# Swapping residues in a nanobody against a Rhodospirillales protein

The target is a polymerase nucleotidyl transferase domain-containing protein from Rhodospirillales. Its site centres on a helix with exposed hydrophobic side chains, bordered by loops and charged residues.

Target sequence: MNRKQERERRRRGLVDVTVWVPAHKTEAVRRMVSRMERRQPVRRAEVLDRLRNAQEELARFGVAGLSLFGSVGRDEASPKSDIDLLVEFKPGRPSGMFELIDLKRWLEGHLGHPADIVTPTSLKPRLKGRILKEAIRIF

Starting nanobody: QVQLQESGGGLVQPGGSLRLSCAASGSSFSSLDLGWYRQAPGKQRELVAAINKGGSTKYADSVKGRFTISRDNAKNTVYLQMNSLKPEDTAVYYCTALNTVTLQQYWGQGTQVTVSS

Modelled complex:
């Protein structure tokens, strides 16, 4: 397990536990732990809190504004839901594809969940109107 | 506007190799950052590899050491050499480009890669 995976688990509130079990029960314990690790539904309030506290770090990626929308924004998320984020960049940003890749990676690590990033200019006009009406401004 | 067309996908056995190509047209290729993403059924589309206009590269951890992205500016083409393929590499592979002047992003239609014994 690499350092990225460890950081991601801690962000999800997971901890390392060491226990002694009978050898013949090893697979049963692993299955039990695996069921406990299944993703919980994404909670809107937690996402908003984590992202509001991250404004300074996000500004380093060129983010000027951030809003939450989609099923998580409507507080209707399932365990399969991605976190949909509307990102407004400072002029001239992103500086290239690497900055977009780094931002998505950082967000997913910070949130502990898959995230989708869209920009206002990437949205079709009709869809943009609906998203802007439902979006919750984070900053 | 940029048009992207992938080719080179197919069926291959585990441990095999494939080379994907993506031809770009409709813009100055030298101003593009380029990448390969993939999407397996029921999964989110994920980064595989990217190469910026200066030639620097990034890779997903799951493909480092096995895949190599490269670009040929004279042929307006980006490549993905995939070696030591595993069943978990099975996906539709998409070429993407970011025009670093206009900041517009473009996607190809995708090419299927299937790794099966």
């Amino acid at each position: 397990m690499n350092r990225k995976q460890e950081r991601e688990r801690r962000r999800r509130g997971l901890v390392d536990v060491t226990v002694w079990v009978p050898a013949h029960k090893t697979e049963a314990v692993r299955r039990m732990v695996s069921r406990m690790e299944r993703r919980q539904p994404v909670r809107r309030a937690e996402v908003l809190d984590r992202l509001r506290n991250a404004q300074e770090e996000l500004a380093r990626f060129g983010v000027a504004g951030l809003s939450l929308f989609g099923s998580v924004g409507r507080d209707e998320a399932s365990p399969k839901s991605d976190i949909d984020l509307l990102v407004e960049f400072k002029p001239g940003r992103p500086s290239g594809m690497f900055e977009l890749i780094d931002l998505k990676r950082w967000l997913e690590g910070h949130l502990g969940h898959p995230a989708d990033i869209v920009t206002p200019t990437s949205l079709k006009p009709r869809l943009k109107g609906r998203i802007l009406k439902e979006a919750i401004r984070i900053f | 506007q940029v048009q992207l067309q992938e080719s080179g996908g197919g069926l291959v056995q585990p441990g095999g190799s494939l080379r994907l190509s993506c031809a770009a047209s409709g813009s100055s290729f030298s101003s593009l950052d380029l990448g390969w993403y993939r999407q397996a059924p029921g999964k989110q589309r994920e980064l595989v590899a990217a190469i910026n206009k200066g030639g620097s590269t990034k890779y997903a951890d799951s493909v480092k050491g096995r895949f190599t992205i490269s670009r040929d500016n004279a042929k307006n083409t980006v490549y993905l050499q995939m070696n030591s393929l595993k069943p978990e590499d099975t996906a539709v592979y998409y070429c993407t480009a970011l025009n670093t002047v206009t900041l517009q992003q473009y996607w190809g239609q995708g090419t299927q890669v299937t790794v099966s014994s």

Every structure and binding outcome here is computed, and none comes from experiment. Numbering runs sequentially along each chain, without an antibody scheme.

At the start, the binder's CDR2 gathers around target Phe98, while CDR1 and CDR3 meet target Met97. Each variant is made from, and compared with, the incumbent, the best design so far.

## 1. N52M, K58I, L98M

Binder Asn52 and Lys58 touch target Phe98, Lys58 forms a salt bridge with target Asp102, and binder Leu98 rests against target Gly96, Met97 and Leu100. What do these swaps do?

Predicted binding is much weaker, and the variant has no reliable pose. Losing the salt bridge may contribute, but the swaps cannot be judged separately.

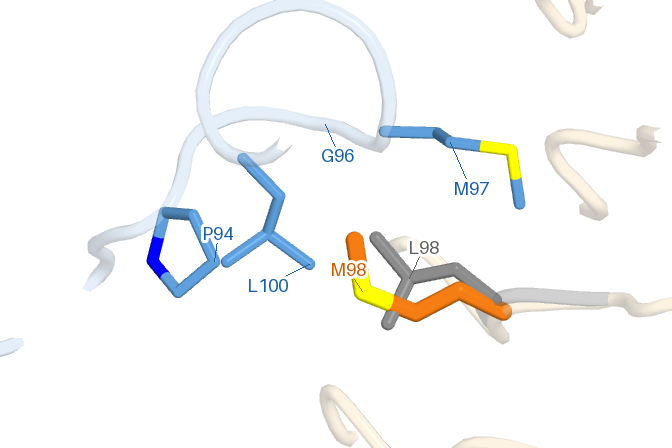
L98M is overlaid on the incumbent's pose near target Gly96, Met97 and Leu100, with the old side chain gray, the new one orange and target residues blue. The close-ups each come from a single predicted structure, whose polar contacts are dashed; the text goes by what most predictions agree on, which may be fewer bonds.

## 2. D33F, A97M, L98V

Binder Asp33 hydrogen-bonds to the backbone of target Met97, a residue that binder Leu98 contacts and Ala97 only grazes. How does this trio fare?

It weakens predicted binding greatly, leaving no trustworthy placement. Phenylalanine cannot make aspartate's hydrogen bond and valine has less reach than leucine, so either might matter.

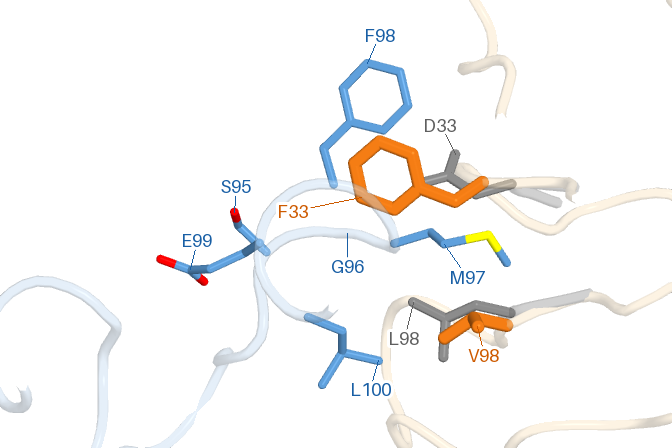
L98V and D33F are overlaid on the incumbent's pose beside target Ser95 through Leu100.

## 3. L34F, A97G, L103E

Binder Leu34 and Ala97 scarcely reach target Met97, while binder Leu103 lies against target Gly92. What follows from changing all three?

Predicted binding is weaker. Phe34 and Gly97 remain marginal, and Glu103 only brushes target residues such as Lys90 and Arg93. Lost packing or a disturbed nanobody core could be responsible.

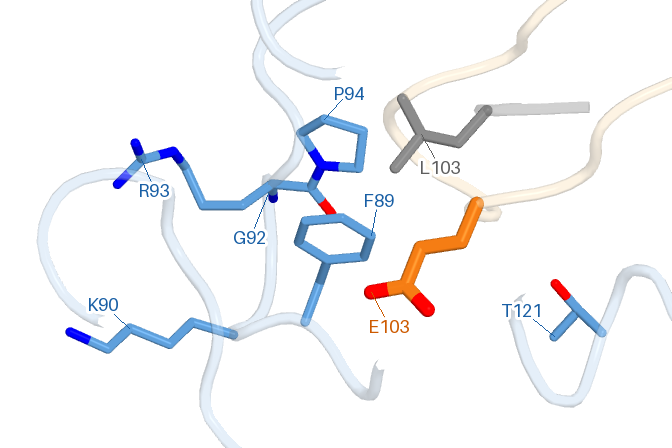
L103E is shown with target Phe89, Lys90, Gly92 and Arg93.

## 4. D33Y, N52F, L103F

Binder Asp33, Asn52 and Leu103 touch target Met97, Phe98 and Gly92, respectively. Do aromatic rings suit these positions?

Together they give far weaker predicted binding. The pose is too uncertain to read, so crowding is only a guess.

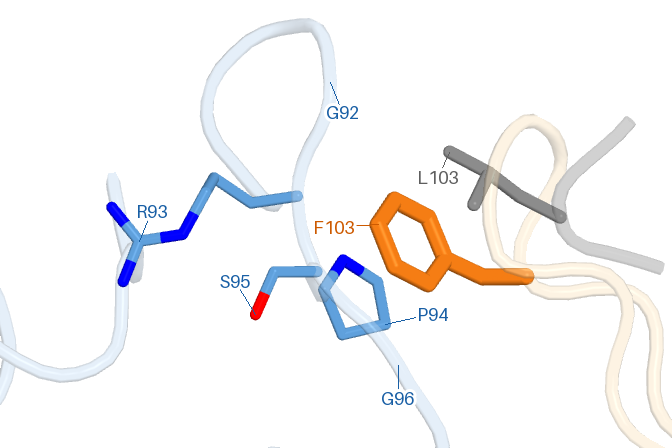
L103F is overlaid on the incumbent's pose beside target Gly92 through Gly96.

## 5. S28D

Binder Ser28, in CDR1, makes no lasting contact with the target. Does a negative charge here matter?

Predicted binding is essentially unchanged, and the incumbent stays. Asp28 finds no steady partner either, probably because it lies outside the interface.

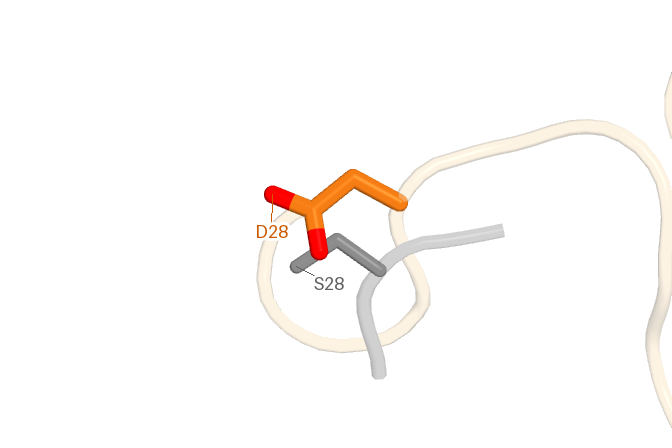
S28D is shown with no target residue near enough to draw.

## 6. G35I, T57Y, K58R

Binder Gly35 grazes target Met97, and binder Thr57 grazes target Phe98. Binder Lys58 contacts both target Phe98 and Asp102. What does enlarging all three do?

The variant is predicted to bind more weakly. Arg58 keeps the packing and salt bridge, and Ile35 reaches target Met97, but the pose shifts and binder Ala50 trades target Phe98 for Met97. The added bulk may displace the binder.

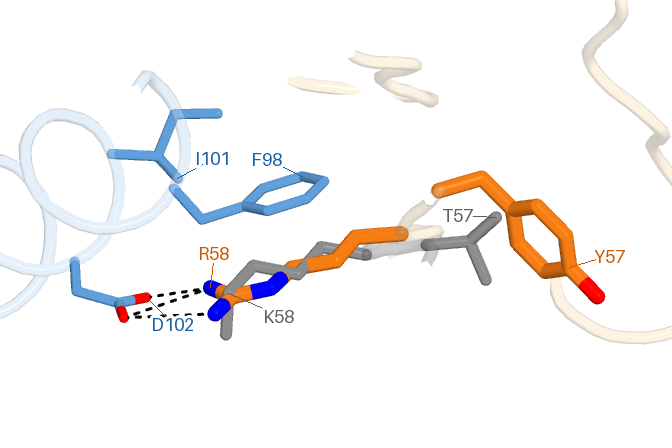
K58R and T57Y are shown with target Phe98, Ile101 and Asp102.

## 7. A50Y

Binder Ala50, in CDR2, sits against target Phe98. How does a ring compare with its methyl group?

Predicted binding becomes much weaker, with no dependable pose. This lone swap suggests that the space beside the target helix is too tight for tyrosine.

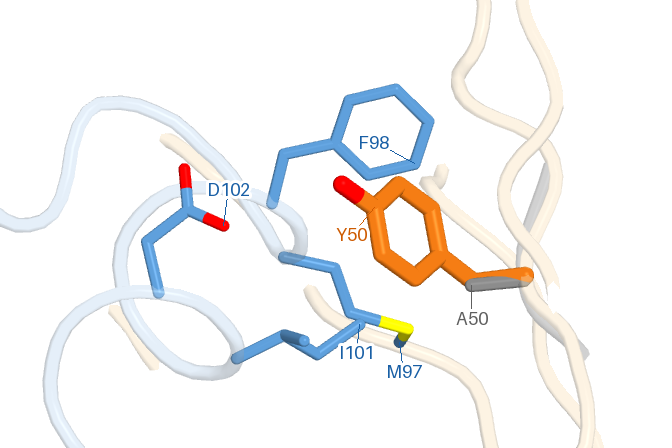
A50Y is overlaid on the incumbent's pose near target Met97, Phe98, Ile101 and Asp102.

## 8. N52Y, K53R, K58N

Binder Asn52 and Lys58 meet target Phe98, Lys58 pairs with target Asp102, and binder Lys53 has no steady partner. What comes of rewriting CDR2 this way?

Much weaker binding is predicted, in a different pose. Tyr52 touches target Gly96 and Phe98, Asn58 hydrogen-bonds to target Ser95, and Arg53 stays free. Losing the salt bridge may help unseat the binder.

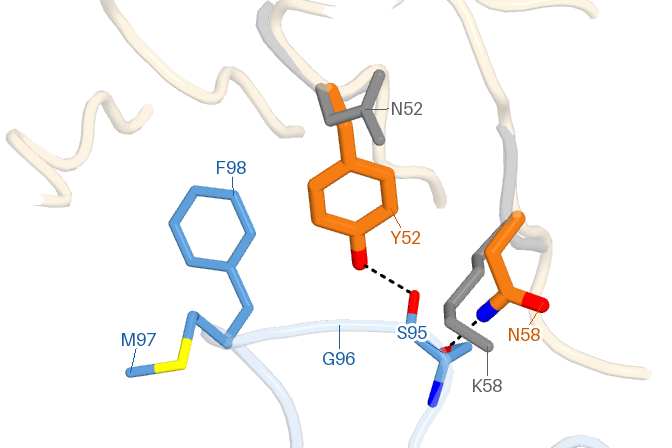
K58N and N52Y appear beside target Ser95 through Phe98, with the old binder overlaid on the new pose.

## 9. Y59V, T96S, L103E

Binder Tyr59 skims target Arg105, while binder Thr96 and Leu103 lean on target Met97 and Gly92, respectively. What does this combination do?

Predicted binding is stronger, and all three swaps enter the new incumbent. Glu103 hydrogen-bonds to the backbone of target Gly92, while Val59 and Ser96 make only glancing contacts.

The pose shifts, taking binder Asp33 off target Met97 and engaging more framework. Binder Gln39 hydrogen-bonds to target Lys124, binder Lys43 forms a salt bridge with target Asp82, and binder Gln44 meets target Phe69. These contacts plausibly explain the gain, but no single swap earns the credit. L103E also appeared in the unsuccessful variant 3.

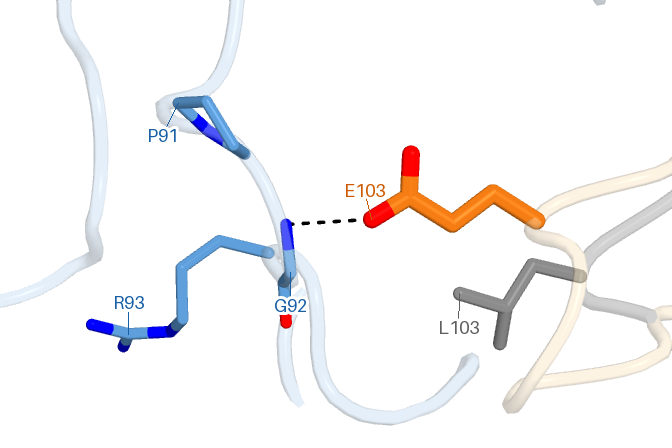
L103E appears beside target Pro91, Gly92 and Arg93, with the old binder overlaid on the new pose.

## 10. A50V, V59I, E103D

Binder Ala50 now touches target Met97 and Phe98, binder Val59 skims target Ile101 and Arg105, and binder Glu103 bonds to target Gly92. How do conservative swaps fare?

They make predicted binding far weaker. Val50 adds target Ile101, Asp103 keeps the hydrogen bond, and Ile59 has no steady contact. However, the pose shifts, restoring binder Asp33's contacts and breaking the framework contacts gained in variant 9. That exchange may outweigh the local gains.

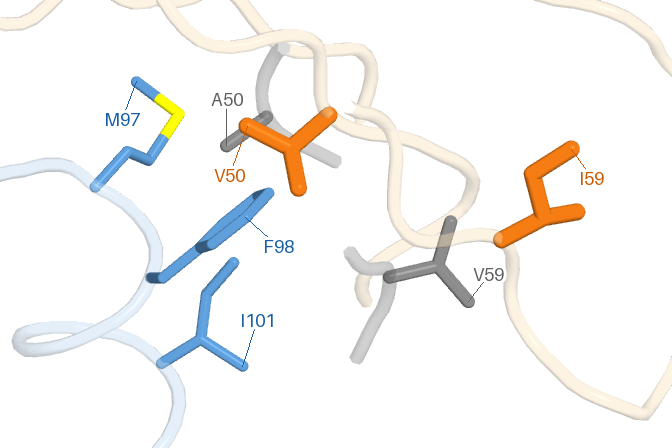
A50V and V59I are shown with target Met97, Phe98 and Ile101.

## 11. S56V

Binder Ser56, in CDR2, lies against target Phe98. What happens with a more hydrophobic neighbour for that ring?

Predicted binding is much weaker. Val56 still touches the ring, while binder Gln39 loses its bond to target Lys124. A branched side chain may fit this loop poorly, though the local contacts do not explain so large a drop.

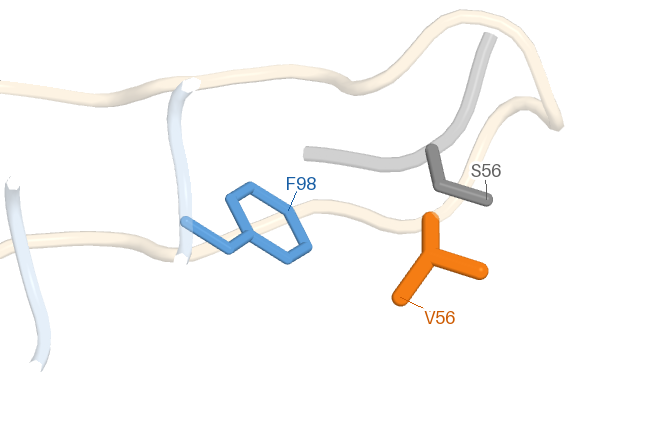
S56V is shown with target Phe98.

## 12. K58N

Binder Lys58 lies along target Phe98 and Ile101 and pairs with Asp102. Can a neutral amide do the same job?

The swap leaves predicted binding far weaker. Asn58 hydrogen-bonds to target Asp102, Arg105 and the Phe98 backbone, but the salt bridge is gone and binder Asn52 leaves target Phe98. The new bonds apparently cannot replace lysine's charge and reach.

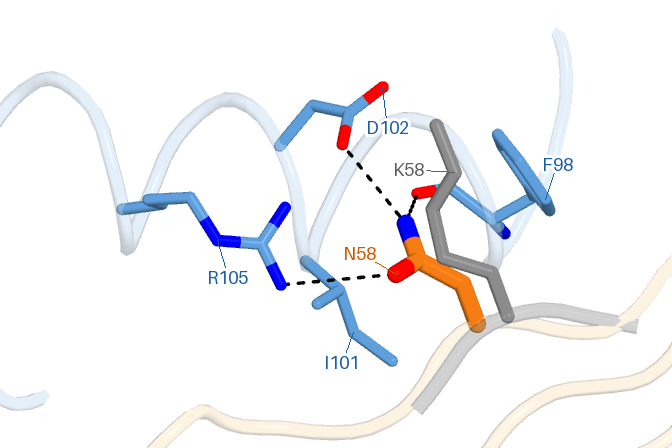
K58N is shown with target Phe98, Ile101, Asp102 and Arg105.

## 13. E103Y

Binder Glu103, in CDR3, hydrogen-bonds to the backbone of target Gly92. How does tyrosine compare?

Weaker binding is predicted. Tyr103 spreads over target Gly92, Arg93 and Pro94 without that bond. The pose shifts, and the framework contacts from variant 9 disappear, suggesting that glutamate better supports the orientation that makes them.

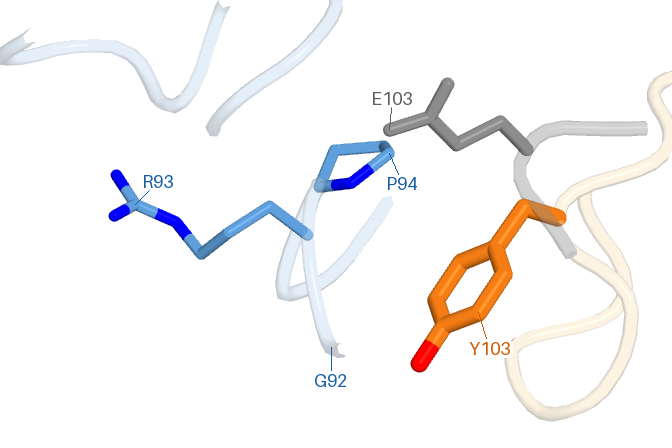
E103Y appears beside target Gly92, Arg93 and Pro94, with the old binder overlaid on the new pose.

## 14. A97V

Binder Ala97, at the base of CDR3, hardly reaches target Met97. Does valine make a difference?

Predicted binding is stronger, and this variant becomes the incumbent. Val97 itself remains marginal. Elsewhere, binder Arg45 and Gln105 gain packing against target Lys124 and Thr121, respectively, while binder Leu98 leaves target Gly96. The effect seems indirect, perhaps through the way CDR3 is seated.

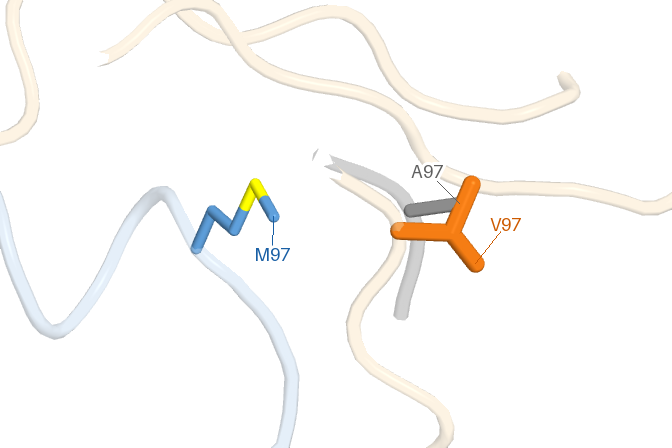
A97V is shown with target Met97.

## 15. L98F

Binder Leu98, in CDR3, rests on target Met97. What does a larger, aromatic side chain do?

It makes predicted binding much weaker. The new ring touches target Pro94, Gly96, Met97 and Leu100, but the pose shifts. Binder Asp33 returns to target Met97, and the framework contacts from variant 9 are lost. Accommodating the ring probably pulls the binder out of its favored orientation.

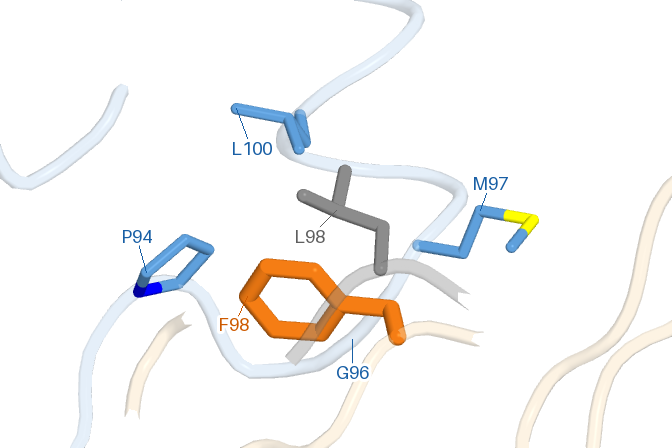
L98F appears beside target Pro94, Gly96, Met97 and Leu100, with the old binder overlaid on the new pose.

## What this target wants from a binder

The best design overall is variant 14, carrying Y59V, T96S, A97V and L103E. It is predicted to bind more strongly than the start, with a confidently modelled interface.

Final sequence: QVQLQESGGGLVQPGGSLRLSCAASGSSFSSLDLGWYRQAPGKQRELVAAINKGGSTKVADSVKGRFTISRDNAKNTVYLQMNSLKPEDTAVYYCSVLNTVTEQQYWGQGTQVTVSS

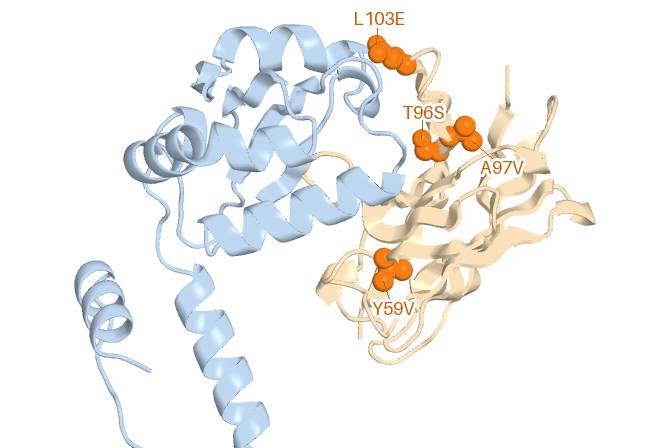
The final complex shows the target in pale blue and the binder in pale orange, with side chains that differ from the start as orange spheres.

The predictions favor compact packing around target Met97, Phe98 and Ile101, supplied by binder Leu47 and Leu98 and the small Ala50, Asn52 and Ser56. They favor a long, positive lysine at binder position 58, facing target Asp102, and glutamate over tyrosine at position 103.

They also favor a polar framework that complements the surrounding surface. Binder Lys43, Glu46 and Asp61 form salt bridges with target Asp82, Lys104 and Arg105, respectively. Binder Gln39 and Tyr94 hydrogen-bond to target Lys124, while binder Arg45, Trp107 and CDR3's Gln105 hold the target's Thr121 and Ser122 segment.

The predictions argue against rings at binder positions 50 and 98, valine at 56 and asparagine at 58. They also disfavor extra local packing that costs the framework its contacts with target Phe69, Asp82 and Lys124.